The target is a bacterial thioredoxin domain-containing protein.

Target sequence: MSTLRPTLNAQDHIQGRPDAPIQLVEYGDYECPFCGRAHLIVKAVQRAMGDDLLFAFRNFPLSQVHPHALRAAQAAEAAGLQDRFWPMHDLLFQNQQFLEDGHLLRYAGLIGCDVDQFAQDIDSEEVAEKVRSDFLSGARSGVNGTPTFFINGERYDASWEPDVLLSVLQELRGVRELR

Starting minibinder sequence: EEERVELIFKLMEKLSGDIREFFIKFFLKMAKKADEDDEEFEDVYEFFKNLIESYLRNKNGNPKEFILKIKTFLSFFFGDDFDDDDFELFLKLV

Co-folded model of the target and the binder:
Amino acid sequence: MSTLRPTLNAQDHIQGRPDAPIQLVEYGDYECPFCGRAHLIVKAVQRAMGDDLLFAFRNFPLSQVHPHALRAAQAAEAAGLQDRFWPMHDLLFQNQQFLEDGHLLRYAGLIGCDVDQFAQDIDSEEVAEKVRSDFLSGARSGVNGTPTFFINGERYDASWEPDVLLSVLQELRGVRELR
Amino acid sequence: EEERVELIFKLMEKLSGDIREFFIKFFLKMAKKADEDDEEFEDVYEFFKNLIESYLRNKNGNPKEFILKIKTFLSFFFGDDFDDDDFELFLKLV
């Protein structure tokens, strides 16, 4: 069973409390339809788990399969430089059919980014390296497709349908809270 | 390193002819390039191990999609040193 490498650190985009008992990490691709469905499921799981769940997203753009995946990942990271990662992340998954550069600039404007700065950042070495680092960390961690989930640092290979994933997370929460 | 190489070759024995030969040649090429950095070799090893295992679990999978995932990894791994011509020539074998 593959383990998450590196573990969550300051370079990761997280939602939830840093000290939550359960950590869910997703390696994803903004142009992957399965990741689009997973986005809805993660939202539902986050609502059900509340403060007990920390969620992190790492880029794994399958750019040779999905022509816009790399730029979309770069757009999320560029927005992240303006503290707008999660709003961009949501828009990208909500609009998976509209991921061309013109669309990405429009999304940056809609979420309150300085669009001129965003346009510079999306092409920057800093953003490209973050996406590359995420991808290679996924490869190191055993990711070979998207979405791939890790729960508390261990690869999750079972169904990520809402009922199944939520049941697993609730069971783990119960064990950690009682001990 | 030698134990991981042996494991990878054992996994490759489960692949069909042309795909197996592609993996052997390419794994050796990448391992030789990664010889400067143990972390790069670990990236190569883990990626190929997991990709081969995933392919074997889905024996009726799409060979083209499998090869394109490899190409994506190579593009990130080699960066500016990635040579599309070498990869395209090999794609003709698949």
């Amino acid at each position: 069973m593959s383990t998450l490498r590196p573990t969550l650190n300051a370079q990761d985009h997280i939602q939830g409390r840093p000290d939550a008992p359960i950590q869910l990490v997703e390696y994803g691709d903004y142009e992957c339809p399965f990741c689009g469905r997973a986005h809805l499921i993660v939202k539902a799981v986050q609502r059900a788990m509340g403060d007990d769940l920390l969620f992190a997203f790492r880029n794994f753009p399958l750019s040779q399969v999905h022509p816009h995946a790399l730029r979309a990942a770069q757009a999320a990271e560029a927005a992240g430089l303006q503290d707008r990662f999660w709003p961009m992340h949501d828009l990208l998954f909500q609009n998976q059919q509209f991921l061309e550069d013109g669309h990405l600039l429009r999304y940056a404007g809609l979420i309150g980014c300085d669009v001129d700065q965003f346009a510079q950042d999306i092409d920057s070495e800093e953003v490209a390296e973050k996406v590359r680092s995420d991808f290679l960390s996924g490869a190191r961690s055993g990711v070979n497709g998207t979405p791939t989930f890790f729960i508390n640092g261990e690869r999750y290979d079972a169904s990520w349908e809402p009922d199944v994933l939520l049941s697993v997370l609730q069971e783990l929460r119960g064990v950690r809270e009682l001990r | 390193e030698e134990e991981r190489v042996e494991l990878i070759f054992k996994l490759m024995e489960k692949l069909s002819g042309d795909i197996r030969e592609f993996f052997i040649k390419f794994f050796l090429k990448m391992a030789k390039k990664a010889d400067e950095d143990d972390e790069e070799f670990e990236d190569v090893y883990e990626f190929f191990k997991n990709l081969i295992e995933s392919y074997l679990r889905n024996k009726n999978g799409n060979p083209k999609e499998f090869i394109l995932k490899i190409k994506t990894f190579l593009s990130f791994f080699f960066g500016d040193d990635f040579d599309d011509d070498d990869f395209e020539l090999f794609l003709k074998l698949v």

All structures and binding outcomes here are computed predictions, and none has been tested by experiment.

## Variant 1: positions 46 and 76

Q: With the starting binder as the reference, what does Glu46Tyr + Phe76Glu do?

A: The variant is predicted to bind much more weakly, and no reliable complex emerges. In the reference, binder Glu46 only grazes the target, while Phe76 nestles among the target's Pro61, Leu70, Val131, Arg132 and Phe135. Putting a charge in that largely greasy pocket is probably costly, though the two changes cannot be separated.

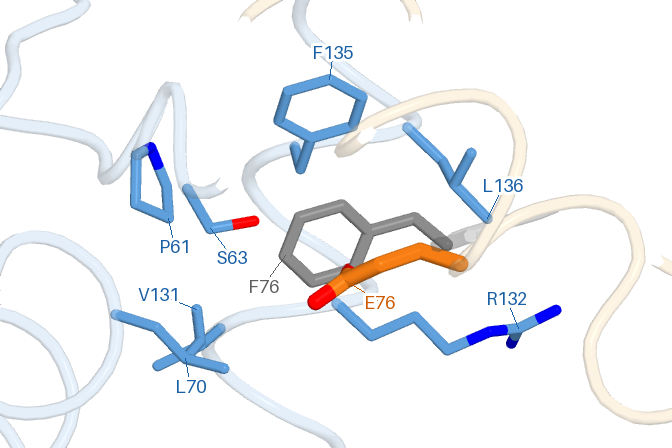
Phe76Glu overlaid on the reference pose near Pro61, Leu70, Val131, Arg132 and Phe135, with the old side chain gray, the new one orange and target residues blue. Each close-up shows one of several predicted models, with close polar atoms joined by dashes; the text counts only contacts that most of the models share.

## Variant 2: position 43

Q: How does Asp43Ile, in the binder's third helix, fare?

A: It is a far better predicted binder and becomes the reference. Asp43 forms a salt bridge with the target's Arg140. Isoleucine gives that up, but still lies against Arg140 and also reaches target Leu136. Meanwhile, binder Glu42 gains a salt bridge to Arg140, and binder Lys69 settles against target Asn144. Position 43 seems better used for hydrophobic contact, with neighboring glutamates handling the charge.

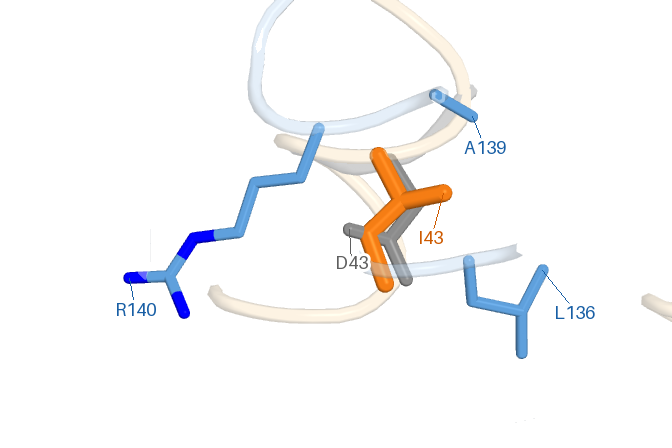
Asp43Ile beside target Leu136, Ala139 and Arg140.

## Variant 3: position 46

Q: What happens with Glu46Asn?

A: Predicted binding is essentially unchanged, so the reference stays. Binder Glu46 pairs with the target's Arg5 and leans on Arg140. Asparagine loses the salt bridge, stays against Arg140 and adds a hydrogen bond to its backbone. One polar interaction appears to compensate for the other.

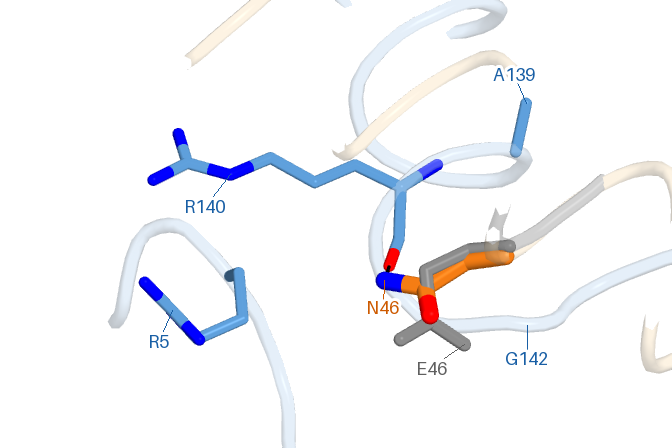
Glu46Asn with target Arg5, Ala139, Arg140 and Gly142.

## Variant 4: positions 39 and 42

Q: What comes of Glu39Tyr + Glu42Trp?

A: This is a much poorer predicted binder, with no dependable placement on the target. In the reference, both binder glutamates form salt bridges with target Arg140, and Glu42 also pairs with Arg5. Aromatic rings can stack on arginine but cannot balance its charge, which may explain the loss.

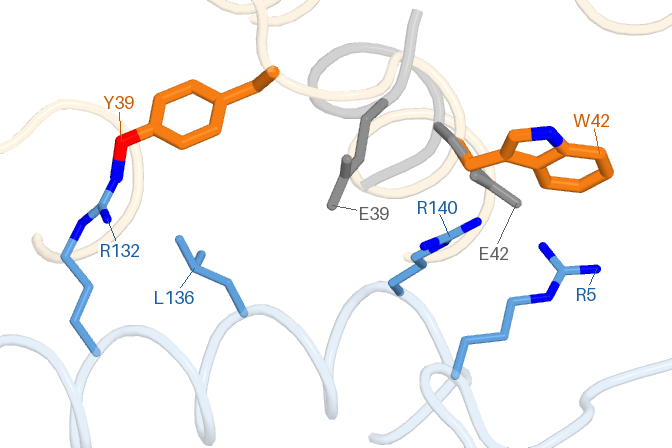
Glu39Tyr + Glu42Trp near target Arg5, Arg132, Leu136 and Arg140.

## Variant 5: position 72

Q: How does the binder's fourth helix respond to Thr72His?

A: The variant is predicted to bind far more weakly, and its position becomes uncertain. Binder Thr72 fits against the target's Leu62, Gln64 and Phe135 and hydrogen-bonds to the Gln64 backbone. A histidine ring is probably too large for this space and unable to reproduce the geometry of that bond.

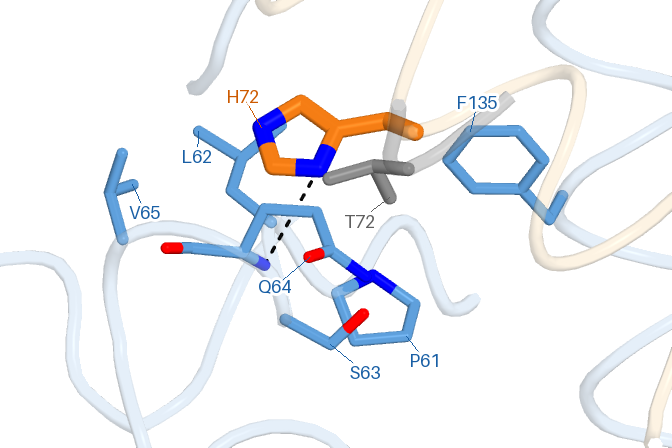
Thr72His among target Leu62, Gln64 and Phe135.

## Variant 6: positions 35 and 50

Q: What is the effect of Asp35Glu + Asn50Ser?

A: The pair is predicted to bind more tightly, and both changes enter the reference. Binder Asn50 touches target Gly142 and has a backbone hydrogen bond with Asn144. Serine keeps these and adds hydrogen bonds to the Gly142 backbone and to Asn144, while binder Phe47 gains contact with Asn144. A short hydroxyl side chain plausibly suits this target loop. Position 35 has no lasting target contact before or after, but neither change is tested alone.

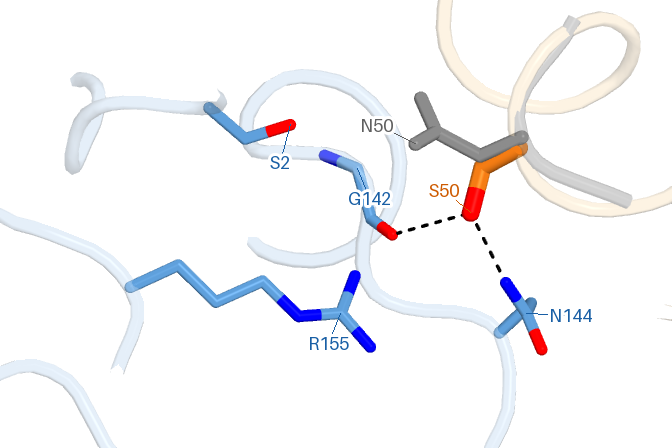
Asn50Ser beside target Gly142 and Asn144.

## Variant 7: positions 71 and 73

Q: Where does Lys71Met + Phe73Val lead?

A: It gives a far poorer predicted binder, without a convincing bound arrangement. In the reference, binder Lys71 rests on target Gln64, and binder Phe73 covers target Phe135 and Ala139. Valine may be too short to span that hydrophobic patch, although the methionine could also contribute.

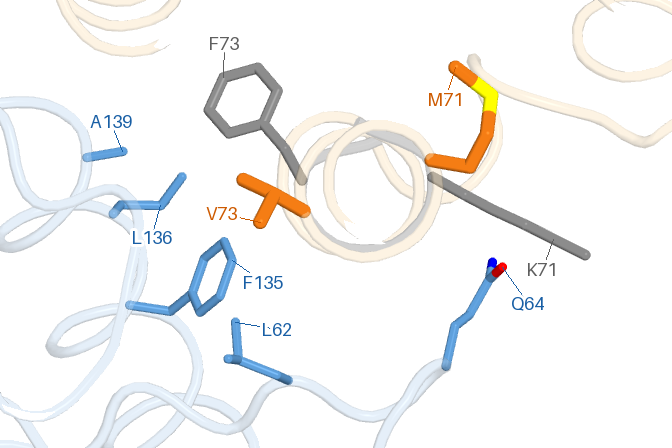
Lys71Met + Phe73Val near target Gln64, Phe135 and Ala139.

## Variant 8: position 71

Q: What about Lys71Arg?

A: Predicted binding stays about level, and the reference is kept. Like lysine, the binder's new arginine lies against target Gln64, and it adds a hydrogen bond to that residue. Such a bond may offer little where water can make an equivalent one.

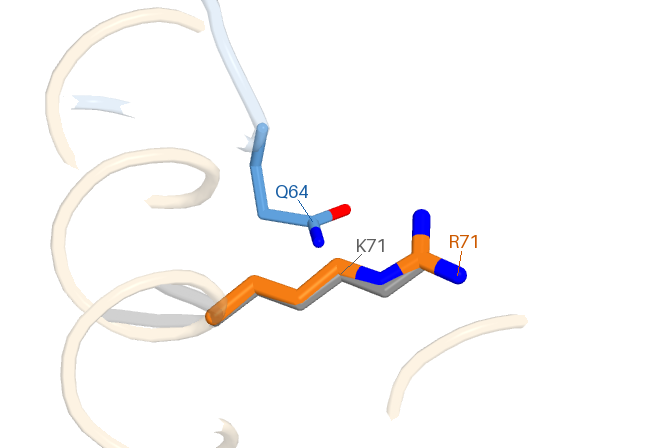
Lys71Arg next to target Gln64.

## Variant 9: positions 47 and 76

Q: How does Phe47Met + Phe76Ile turn out?

A: The variant is predicted to bind much more weakly, and the model finds no trustworthy complex. Binder Phe47 normally meets the target's Ala139 and Asn144, while Phe76 fills the pocket lined by target Leu70 and Phe135. Both replacements are hydrophobic, so the size and flat shape of a ring probably matter at one or both positions.

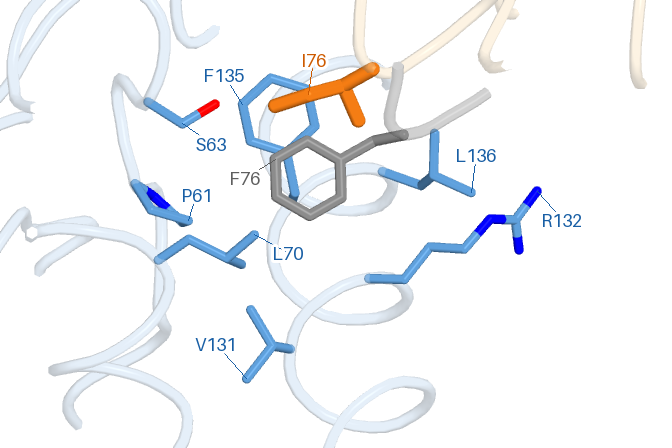
Phe76Ile among target Pro61, Leu70, Val131, Arg132 and Phe135.

## Variant 10: positions 51 and 76

Q: What does Leu51Ala + Phe76Asn do?

A: A much poorer predicted binder results, again with no reliable placement. Binder Leu51 sits against target Asn144 in the reference, and alanine has much less reach. At binder position 76, a small polar amide is unlikely to replace the ring's broad hydrophobic contact.

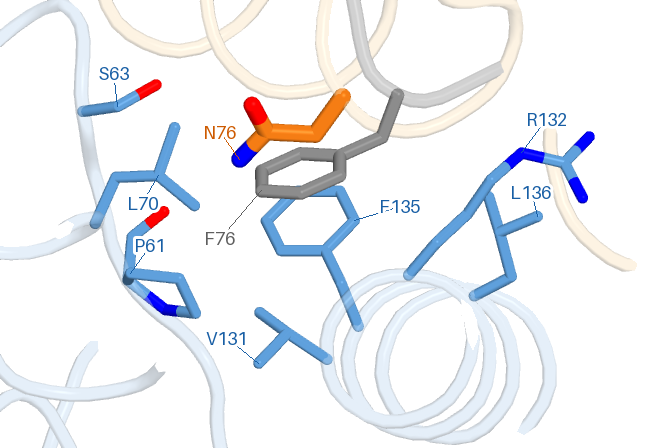
Phe76Asn overlaid on the reference pose near target Pro61, Leu70, Val131, Arg132 and Phe135.

## Variant 11: position 51

Q: And Leu51Ala on its own?

A: It is predicted to bind more weakly than the reference, though the drop is smaller than for the pair. Alanine only brushes target Asn144, and binder Lys69 loses both its packing and its hydrogen bond there. New contacts from binder Ser50 to target Asn144 and binder Glu65 to target Val65 apparently do not compensate. The comparison suggests that Phe76Asn adds its own damage in the previous variant.

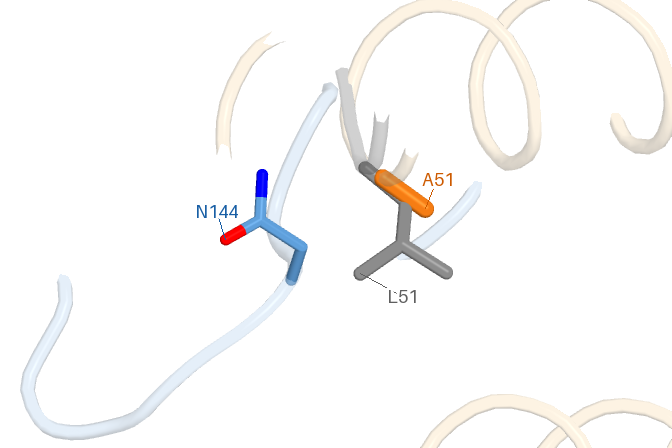
Leu51Ala beside target Asn144.

## Variant 12: positions 54 and 68

Q: What follows from Ser54Tyr + Leu68Ile?

A: This is a poorer predicted binder. Tyrosine, like serine, scarcely reaches target Asn144, and isoleucine keeps leucine's contacts with target Gln64 and Val65. The differences lie elsewhere: binder Lys69 stops packing against Asn144, binder Thr72 loses its hydrogen bond to the Gln64 backbone, and binder Arg4 approaches the like-charged target Arg5. Either change might be shifting the fit.

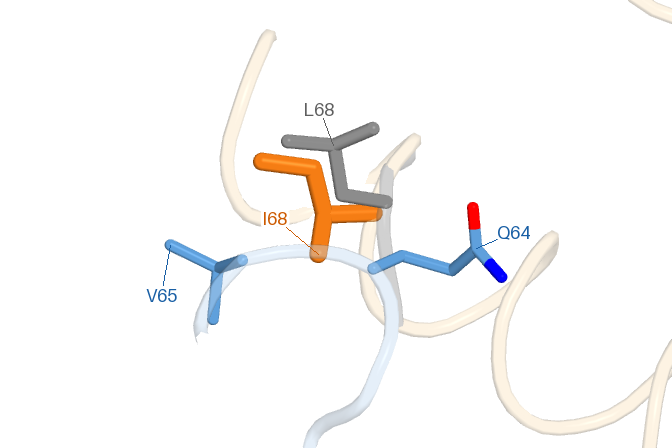
Leu68Ile with target Gln64 and Val65.

## Variant 13: positions 69 and 76

Q: How does Lys69Asn + Phe76Tyr compare?

A: The pair is predicted to bind far more weakly. Asparagine keeps the hydrogen bond from binder Lys69 to the target's Asn144 backbone, but loses the packing against Leu62 and Asn144. Tyrosine still meets target Leu70, Arg132 and Phe135, but no longer Pro61 or Val131. Binder Phe47 and Thr72 also shed contacts. The shorter chain at 69, the extra hydroxyl at 76, or both could be responsible.

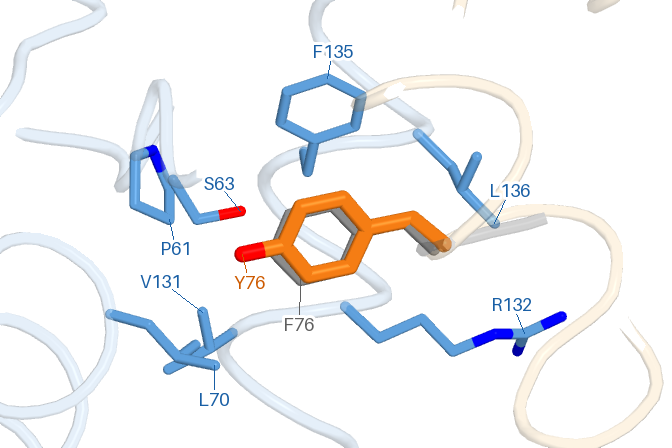
Phe76Tyr among target Pro61, Leu70, Val131, Arg132 and Phe135.

## Variant 14: position 69

Q: What happens with Lys69Trp?

A: It is a much poorer predicted binder. Tryptophan stays against target Asn144 and reaches Phe60 and Phe135, but gives up the Leu62 contact and the backbone hydrogen bond. Binder Phe47 comes away from target Ala139 and Asn144, binder Ser50 no longer packs against target Gly142, and binder Arg4 nears target Arg5. The bulky ring seems to win its contacts by displacing the binder's third helix.

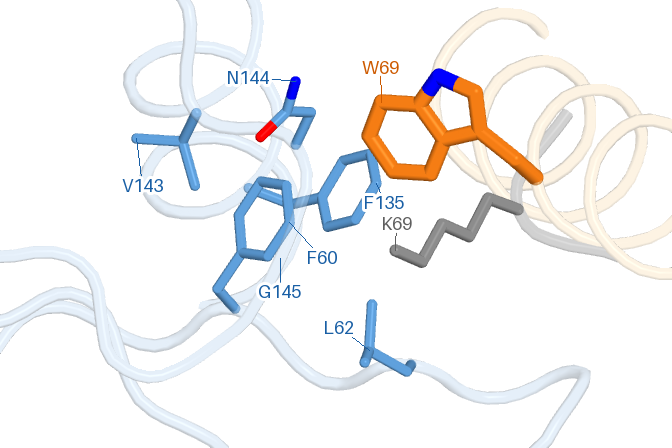
Lys69Trp near target Phe60, Leu62, Phe135 and Asn144.

## Variant 15: position 54

Q: What does Ser54Phe do?

A: The variant is predicted to bind more weakly. Binder position 54 remains at the fringe of target Asn144, so its own contacts do not explain the result. As in the variant containing Ser54Tyr, binder Lys69 loses its packing against Asn144, hinting that a ring here disturbs its neighbors.

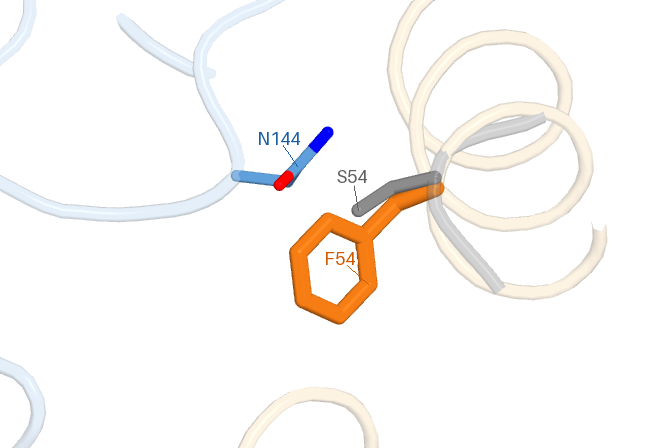
Ser54Phe near target Asn144.

## Variant 16: positions 42 and 43

Q: How does Glu42Arg + Ile43Tyr fare?

A: This is a far poorer predicted binder. Binder Glu42 pairs with the target's Arg5 and Arg140, whereas arginine holds no stable contact, as might be expected among like charges. Tyrosine keeps Ile43's contact with Arg140 but loses target Leu136. Binder Phe47 and Ser50 also lose packing farther along the helix. Both changes remove interactions, and their shares of the loss are unknown.

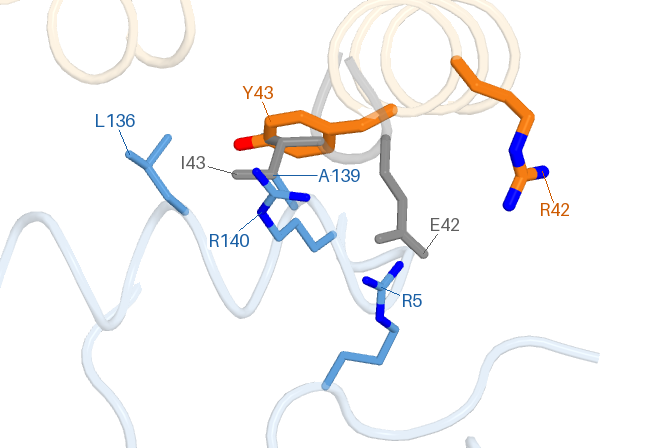
Glu42Arg + Ile43Tyr with target Arg5, Leu136, Ala139 and Arg140.

## Variant 17: position 73

Q: What is the outcome of Phe73Asn?

A: It is predicted to bind much more weakly, with no credible complex. This change isolates binder Phe73, which covers the target's Phe135 and Ala139. Together with the earlier variant containing valine here, it suggests that the patch needs a large hydrophobic side chain.

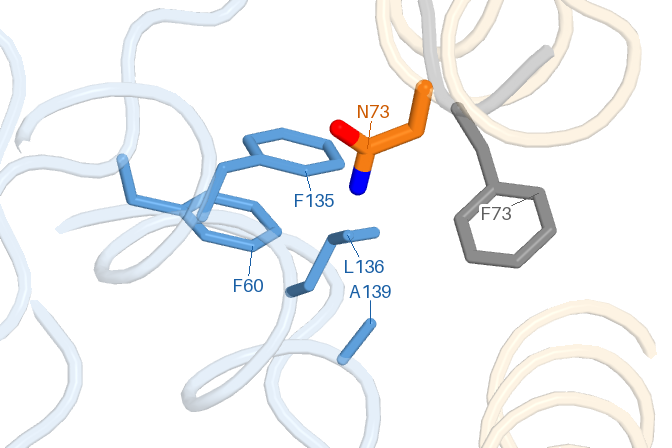
Phe73Asn overlaid on the reference pose near target Phe60, Phe135, Leu136 and Ala139.

## Variant 18: positions 46 and 68

Q: What comes of Glu46Leu + Leu68Phe?

A: The pair makes a much poorer predicted binder. Leucine at binder position 46 touches target Arg140 as glutamate does, though binder Glu42 stops packing against that arginine. Phenylalanine at 68 keeps target Gln64 but loses Val65. These modest shifts do not fully explain so large a drop.

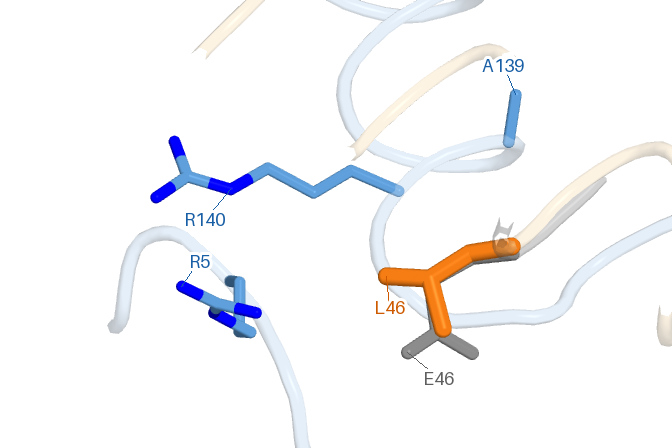
Glu46Leu beside target Arg5, Ala139 and Arg140.

## What the predictions favor

The best design is variant 6, which carries Asp35Glu + Asp43Ile + Asn50Ser and is predicted to bind far more tightly than the starting binder.

Final sequence: EEERVELIFKLMEKLSGDIREFFIKFFLKMAKKAEEDDEEFEIVYEFFKSLIESYLRNKNGNPKEFILKIKTFLSFFFGDDFDDDDFELFLKLV

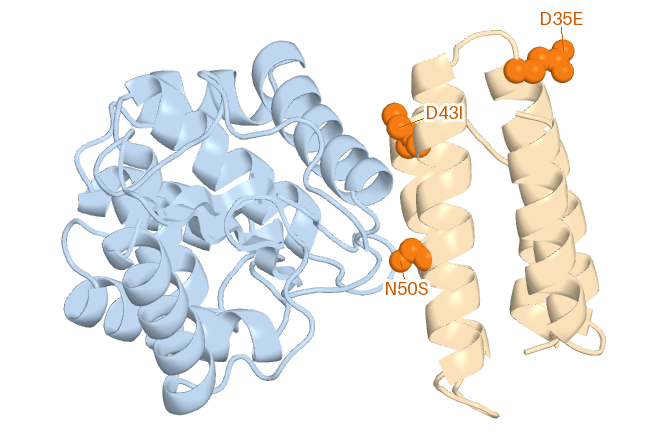
The final complex, with the target pale blue, the binder pale orange and the side chains changed from the start as orange spheres.

The predictions favor a hydrophobic center supplied by the binder's fourth helix, with Phe73 over the target's Phe135 and Ala139, and Phe76 in the pocket by Pro61, Leu70 and Val131. Every variant replacing either ring is a much poorer predicted binder, although position 76 is only changed alongside another position. Beside them, a compact Thr72 suits the target's Gln64 backbone, and a long, slender Lys69 reaches Leu62 and Asn144.

On the binder's third helix, they favor isoleucine at 43 against target Leu136, with glutamates at 39 and 42 facing the target's arginines. The target's loop from Gly142 to Asn144 appears to want a small hydrogen-bonding residue at binder position 50, flanked by hydrophobic Phe47 and Leu51. Conservative polar swaps at binder positions 46 and 71 are tolerated.

On these predictions, avoid shrinking the binder's hydrophobic anchors or making them polar, removing the negative charge opposite target Arg140, and placing bulky rings at binder positions 54, 69 or 72.